Student: The target is a DUF6894 domain-containing protein from Methylobacterium: MPRYYFDVQNGDMVCDDRGTECPDLNGVKRHMKELIASLIWNTIQSHRDQLVCRILVRDQNGNVIYMSAVSYNGAWVDFSTRAA

The starting nanobody, numbered sequentially, is: QVQLVESGGGLVQPGGSLRLSCAASGFSIIYAIMGWYRQAPGKQRELVARFDVLGGPEYADSVKGRFTISGDNAKNTVYLQMNSLKPEDTAVYYCNALKLNLENPGGYESYWGQGTQVTVSS

Modelled complex:
């Protein structure tokens, strides 16, 4: 079963050296959705309202075959001021 | 199977240093909130340090400036560098992982290691 590597870039690159076996490209997308959910959830659980990153999927040859941009931004609002 | 294995504990003199390691298997630490807790005899388990690999660390007030949590994604391992150790730091130190599981109430699962003893004594 082919193995894919899901690197996360948030300014710096966080390399996925373990990888995940996926049977096909639909499996890659399914795992991508799980990773996106985990990144957003971890941000919320750490009491942060800001996450901006990219996820880069590499195949076993080192080629990037898919990329996703992830953004989560929350802010409290006040009618008299602009949220930062 | 998720597994967390701590190591690096031991006996050290006051003012000394230790580095604890937590080797994770069954998941990538990139996906989890990783942390260190400690429990001294007769006391409740307390948070020492915690971090999301992307978001940075959070520390208990009692260890700020002395302890540093970090990760090595290639080894799937989390570290706790403990400097300027005091007798009050004597405890069993536990590695913890919070991992998303959308099938659970509350949306996450908590996993614990078996602990490693740190003793700070002359």
């Amino acid at each position: 079963m082919p193995r894919y590597y899901f690197d996360v870039q948030n300014g710096d690159m966080v390399c996925d050296d373990r990888g995940t076996e996926c049977p096909d490209l639909n499996g890659v997308k399914r795992h991508m959705k799980e990773l996106i959910a985990s990144l957003i959830w971890n941000t919320i659980q750490s009491h942060r309202d800001q996450l901006v990153c990219r996820i880069l999927v590499r195949d076993q040859n080192g080629n990037v075959i898919y990329m996703s941009a992830v953004s989560y931004n929350g802010a409290w609002v006040d009618f008299s001021t602009r949220a930062a | 199977q998720v597994q967390l294995v701590e190591s690096g504990g031991g006996l050290v003199q006051p003012g000394g240093s230790l580095r604890l390691s937590c080797a994770a298997s069954g998941f990538s630490i990139i996906y989890a909130i990783m942390g260190w807790y400690r429990q001294a005899p007769g006391k409740q388990r307390e948070l020492v340090a915690r971090f999301d690999v992307l978001g940075g660390p959070e520390y208990a007030d009692s260890v700020k400036g002395r302890f540093t949590i970090s990760g090595d994604n290639a080894k799937n391992t989390v570290y706790l560098q403990m400097n300027s150790l005091k007798p009050e730091d004597t405890a069993v130190y536990y590695c913890n992982a919070l991992k998303l599981n959308l099938e659970n109430p509350g949306g996450y699962e908590s996993y614990w290691g078996q602990g490693t003893q740190v003793t700070v004594s002359s």

Tutor: All structures and binding outcomes here come from computed models of the complex, not from measurements.

Student: The first candidate is Y31→N/G107→L. Binder Y31, in CDR1, hydrogen-bonds to target H31 and packs against L35, while G107 in CDR3 grazes target W41. Would this hurt the grip?

Tutor: Yes, predicted binding weakens sharply, and no reliable pose emerges. Asparagine may be too short to replace tyrosine against the target helix, though the added leucine could also be responsible.

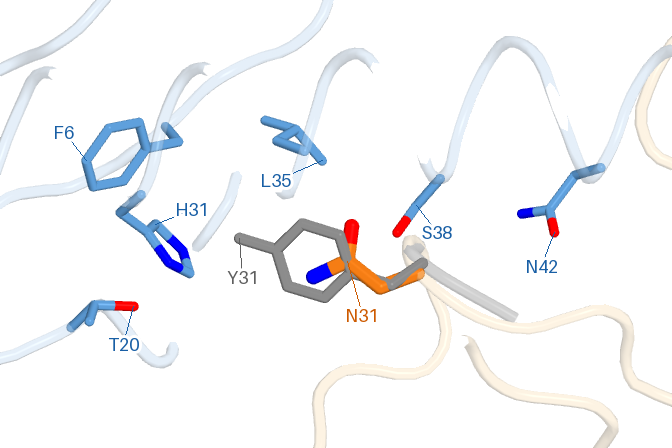
Y31→N overlaid on the earlier pose near target H31 and L35, with the old side chain gray, the new orange and target residues blue. Dashes in these pictures mark polar contacts in a single prediction; the description keeps to bonds found in a majority of the models.

Student: I'm tempted to drop F27→Q/I33→Y/L54→V. F27 brushes target R18, I33 rests on target N42 and Q45, and L54 in CDR2 lies against target V8 and L39. Would I miss a better binder?

Tutor: No, predicted binding declines, and the placement becomes uncertain. Valine may fall short of that hydrophobic patch, or tyrosine may crowd the helix.

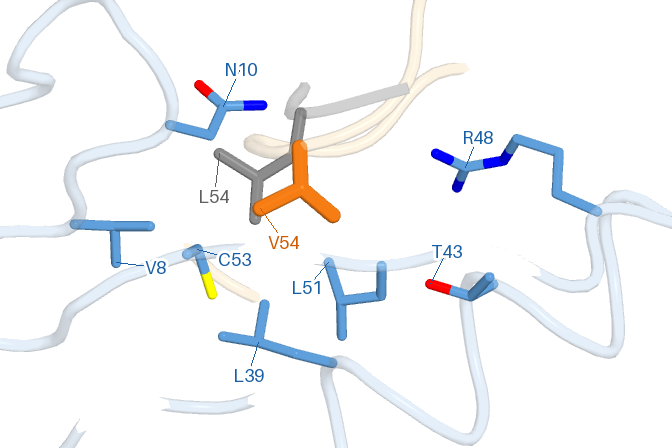
L54→V near target V8 and L39.

Student: L54→G/G106→M removes that leucine's side chain and enlarges a CDR3 residue with no steady contact. Is binding unaffected?

Tutor: No, it is expected to drop steeply, with no dependable pose. Glycine presumably leaves target V8 and L39 uncovered, although the methionine's effect is inseparable.

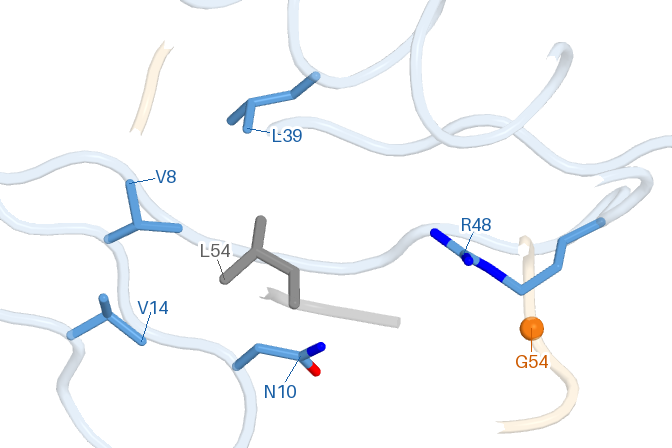
L54→G overlaid on the earlier pose near target V8 and L39.

Student: F27→A/G106→V changes the light touch on target R18 and that same free glycine. Can it out-bind the working design?

Tutor: No, the models put them about level. Neither new residue holds a contact, suggesting both positions are peripheral. We keep the starting sequence.

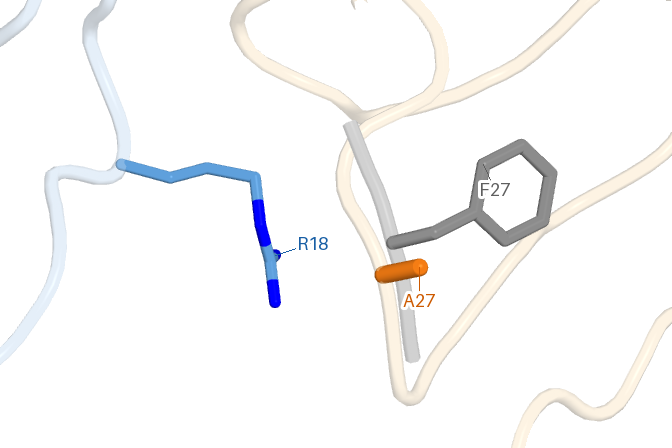
F27→A beside target R18.

Student: G56→P/L98→N/K99→G changes one CDR2 and two CDR3 residues, none steadily touching the target. Would it weaken the grip?

Tutor: No, predicted binding improves, making this the working design. P56 lightly meets target R48, G99 grazes target W41 and N42, and N98 has no steady contact. Binder Y31 trades its hydrogen bond to target H31 for one to the F6 backbone, and packs on F6 and V8. Proline may stiffen CDR2 and glycine may make room, but no substitution earns separate credit.

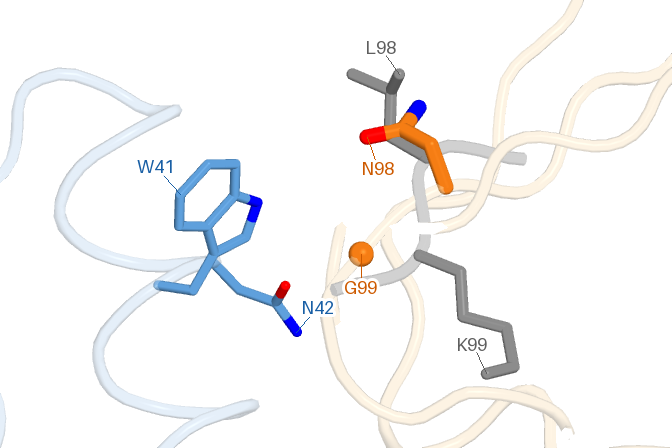
K99→G and L98→N near target W41 and N42.

Student: Would skipping R50→H/G55→R cost me a better binder? In CDR2, R50 hydrogen-bonds to the target's Q45 backbone, and G55 just reaches target R48.

Tutor: No, modelled binding is far poorer, with no settled pose. Histidine may miss the hydrogen bond, and the new arginine could repel target R48.

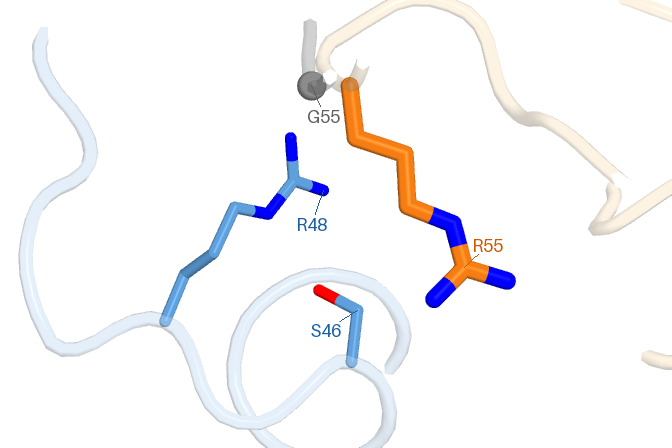
G55→R near target S46 and R48.

Student: Next is Y31→R/V53→L. Y31 now contacts target F6, V8, L35 and L39, and V53 packs against target V14. Would binding stay unchanged?

Tutor: No, it is predicted to rise, and both substitutions carry forward. Binder R31 forms a salt bridge with target E34, hydrogen-bonds to target H31 and lies along L35 and S38, keeping the backbone bond to N42. L53 only skims target V14, but L54 gains a backbone bond to target N10 and P56 settles against R48, while a few packing contacts elsewhere disappear. Arginine plausibly suits this helix by combining a long, partly nonpolar stem with a positive tip, though L53 may contribute.

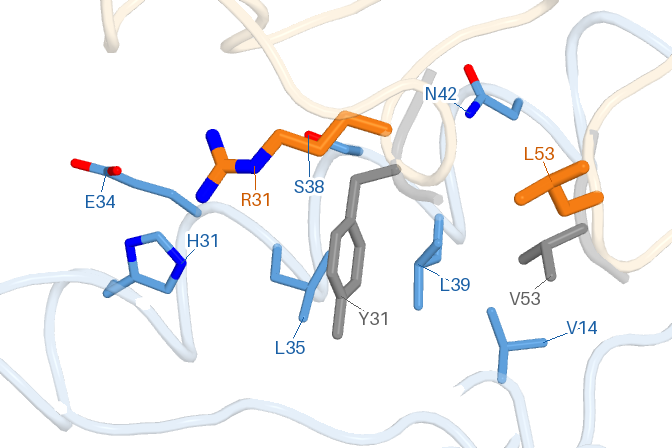
Y31→R and V53→L with target V14, H31, E34 and L35.

Student: Can I30→V/A32→N/G99→R beat this working design? I30 packs on target V8 and V14, while A32 and G99 both graze target N42.

Tutor: No, it falls far short in the predictions and finds no reliable pose. Valine may cover less hydrophobic surface, and the two larger residues may crowd the helix.

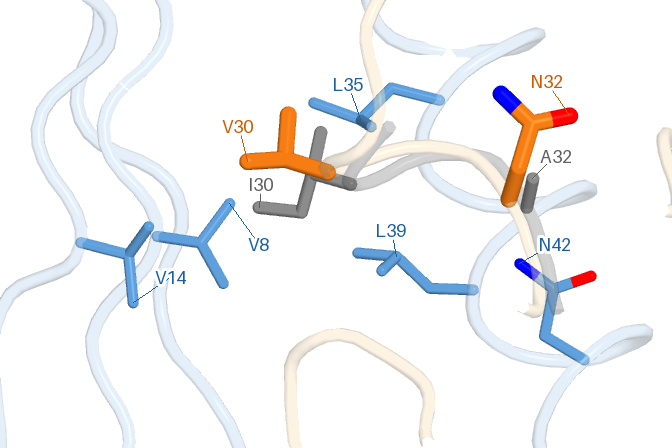
I30→V and A32→N near target V8, V14 and N42.

Student: Would P56→T/G99→N/N101→L loosen the hold? P56 leans on target R48, G99 skims target W41 and N42, and N101 in CDR3 hydrogen-bonds to the target's E34 backbone.

Tutor: Yes, by a wide predicted margin, leaving the pose unresolved. Leucine's side chain cannot hydrogen-bond, and the other changes could reshape both loops.

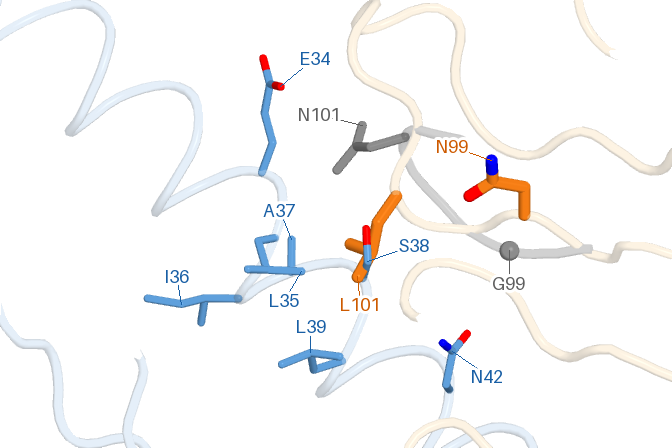
N101→L and G99→N overlaid on the earlier pose near target E34, S38 and N42.

Student: Should I discard R31→N/P56→Y/P105→Y? R31 pairs with target E34, P105 in CDR3 also packs there, and P56 meets target R48.

Tutor: Yes, computed binding falls heavily, with no convincing pose. Asparagine cannot form the salt bridge, and losing two prolines may loosen the loops.

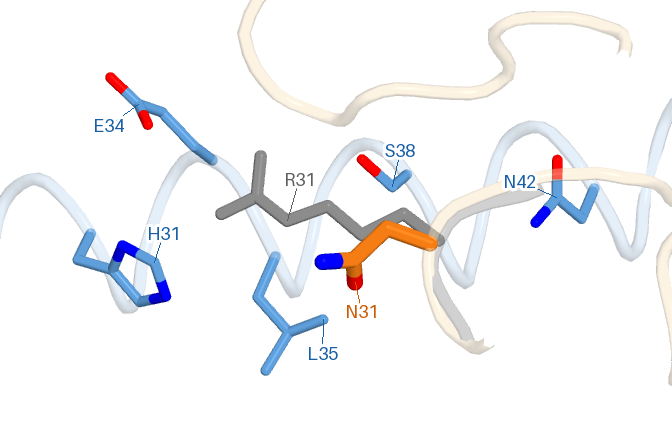
R31→N overlaid on the earlier pose near target H31 and E34.

Student: Is I33→S/D52→Q a neutral change? Both old residues pack against target N42, and D52 in CDR2 forms a salt bridge with target R48.

Tutor: No, predicted binding drops greatly, and no pose is trustworthy. Glutamine removes the negative charge and serine offers less packing, so either could be responsible.

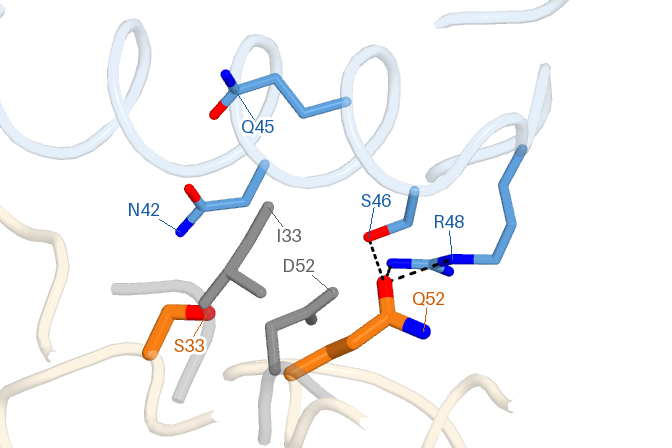
D52→Q and I33→S near target N42 and R48.

Student: Can I30→P/Y108→N outdo the working design? I30 covers target V8 and V14, and Y108 in CDR3 rests against target W41.

Tutor: No, it is predicted to be much weaker. N108 still packs on target W41 and adds a hydrogen bond, but P30 leaves the two valines and only brushes target L39 and N42. The bonds from binder R31 to target H31 and binder L54 to target N10 also vanish. New hydrogen bonds apparently fail to offset this rearrangement.

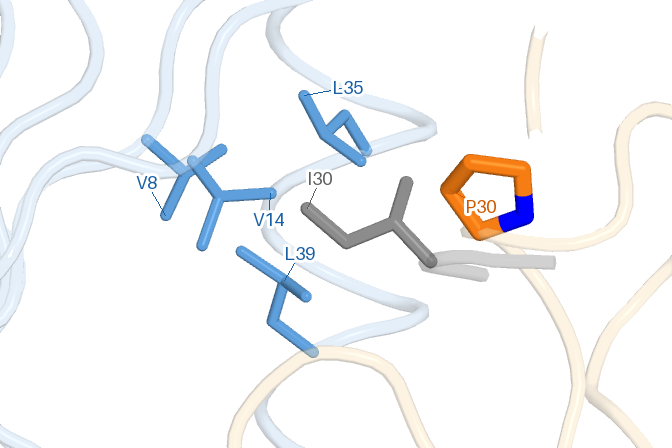
I30→P near target V8, V14 and L39.

Student: D52→E/G55→L alters the salt-bridge partner of target R48 and the glycine grazing it. Would the grip suffer?

Tutor: Yes, severely in the models, with no clear pose. Glutamate keeps the charge, so its extra length or the leucine's bulk may be the problem.

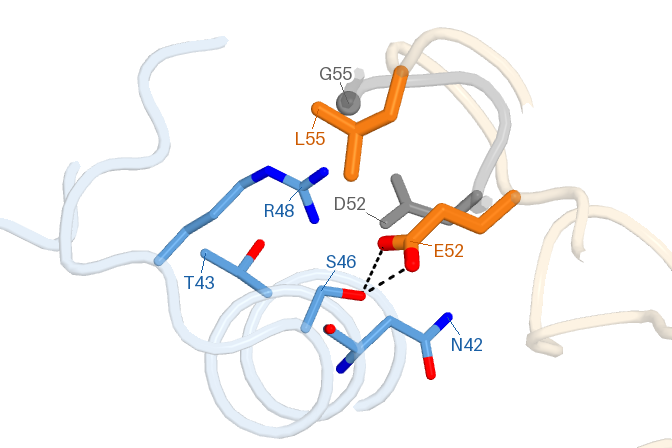
D52→E and G55→L near target N42 and R48.

Student: If I omit P56→N/N101→R, do I miss an improvement? P56 packs on target R48, and N101 bonds to the target's E34 backbone.

Tutor: No, expected binding is far lower, and the placement is uncertain. Arginine near a glutamate sounds attractive, but it may be too long for that backbone contact. Losing the proline could matter too.

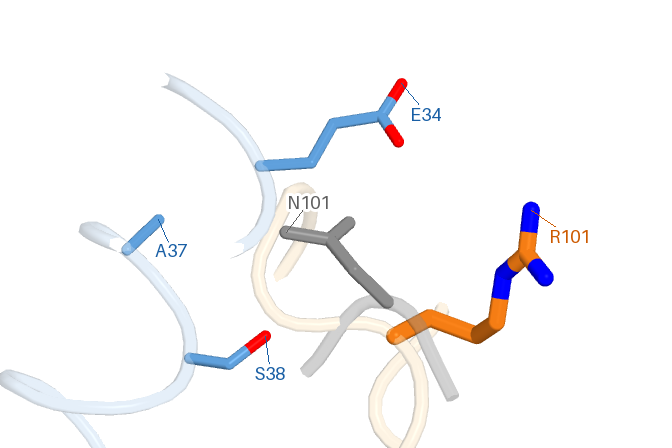
N101→R overlaid on the earlier pose near target E34, A37 and S38.

Student: Would A32→M/L54→M/G55→I leave binding intact? A32 and G55 lightly touch target N42 and R48 respectively, while L54 packs on target V8 and L39.

Tutor: No, the predicted loss is large. M54 contacts target V8, N10, L51 and C53 but leaves L39, I55 packs on target R48, and M32 still only grazes N42. Binder R31 gives up target E34 and H31 for D16 and the F6 backbone. The added bulk may shift the binder off its preferred helix contacts.

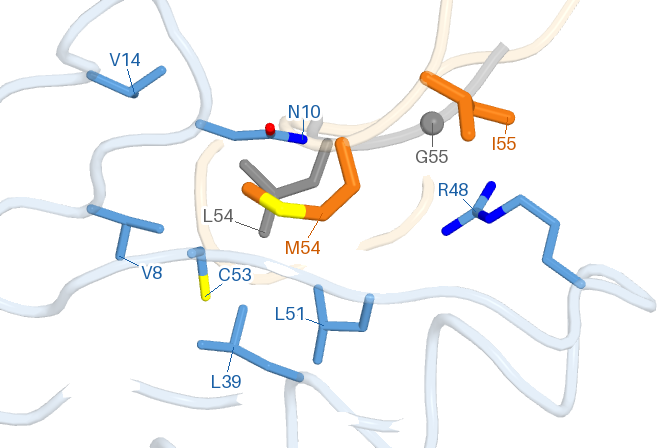
L54→M and G55→I near target V8, R48, L51 and C53.

Student: Can I30→L/R50→K/L54→N bind more tightly? I30 and L54 share target V8, and R50 now only brushes target Q45 and H47.

Tutor: No, it trails far behind in the predictions. L30 keeps target V14 but loses V8, and K50 has no steady contact. N54 retains the backbone bond to target N10 without packing on V8 or L39. Uncovering that hydrophobic patch is a likely cost.

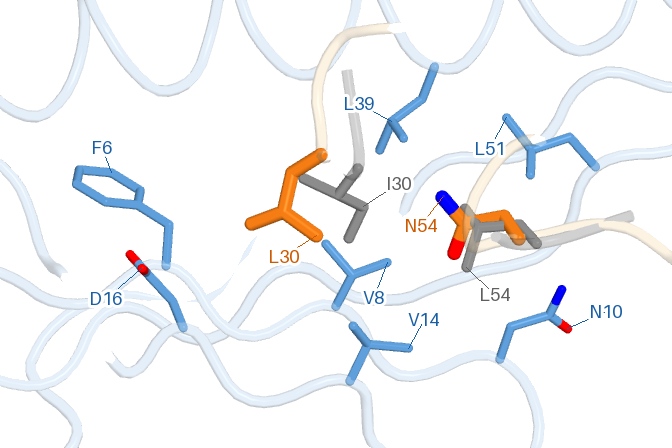
L54→N and I30→L near target V8, V14 and L39.

Student: Would L54→H/N98→H/G99→Y hurt? It replaces the leucine on target V8 and L39, plus two residues grazing target N42.

Tutor: Yes, modelled binding weakens greatly, with no dependable pose. Polar histidine probably suits the patch poorly, and two new rings could crowd CDR3.

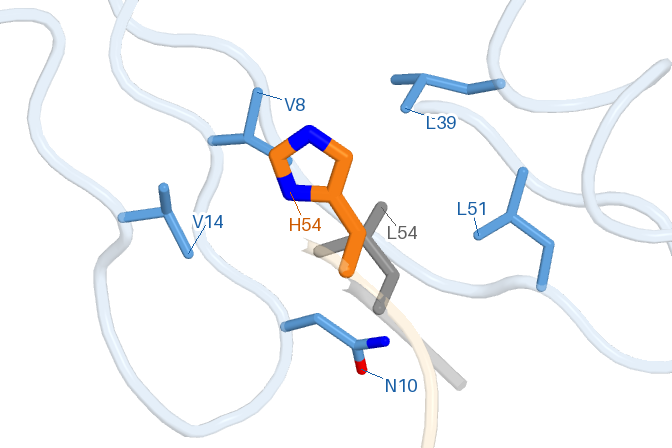
L54→H near target V8 and L39.

Student: Would dropping I33→F/P56→I sacrifice a better binder? I33 packs against target N42, and P56 against target R48.

Tutor: No, predicted binding declines sharply, and the pose is again unresolved. Both residues stay hydrophobic, so size or loop shape may be what matters.

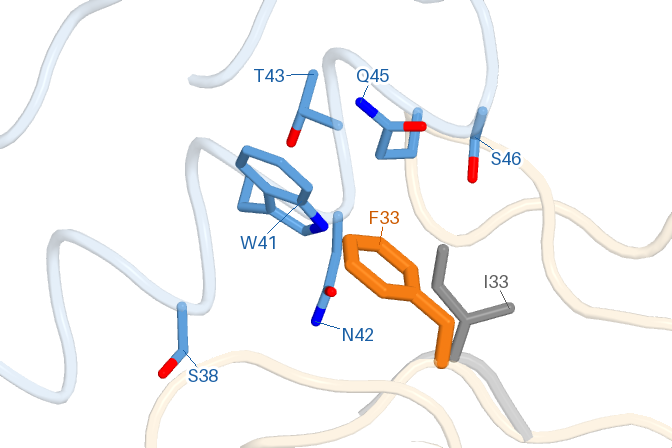
I33→F overlaid on the earlier pose near target N42 and Q45.

Student: Which design is best overall?

Tutor: The one carrying Y31→R/V53→L/G56→P/L98→N/K99→G, with a confidently modelled interface and far better predicted binding than the start: QVQLVESGGGLVQPGGSLRLSCAASGFSIIRAIMGWYRQAPGKQRELVARFDLLGPPEYADSVKGRFTISGDNAKNTVYLQMNSLKPEDTAVYYCNANGLNLENPGGYESYWGQGTQVTVSS

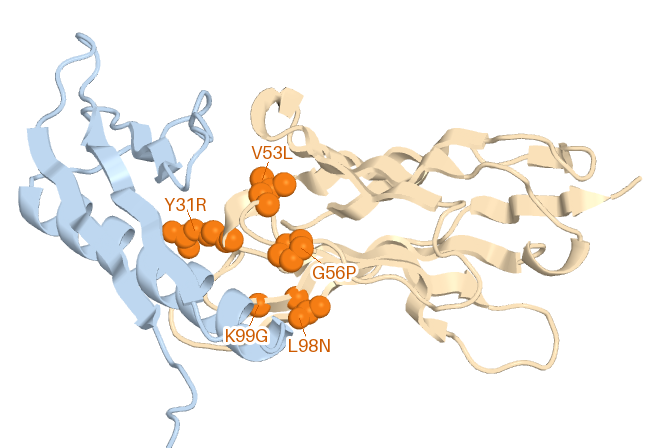
The final complex, with the target pale blue, the binder pale orange and side chains differing from the start as orange spheres.

Student: What does this target want from a binder?

Tutor: The predictions favor branched hydrophobic side chains over target V8, V14 and L39, supplied by binder I30 and L54. They also favor two complementary charges: binder R31 facing target E34, and binder D52 facing target R48.

Around these, binder I33 packs on target N42, P56 on R48, and L100 and Y108 on W41. Binder N101 hydrogen-bonds to the target's E34 backbone, with P105 packing alongside, and framework N73 bonds to the target's C15 backbone.

The models argue against short side chains at binder position 31, replacing I30, D52, L54 or P56, and adding bulk at 32, 33, 55 or 99, whereas 27 and 106 look more forgiving. Every candidate combines substitutions, so these preferences for individual positions remain inferences.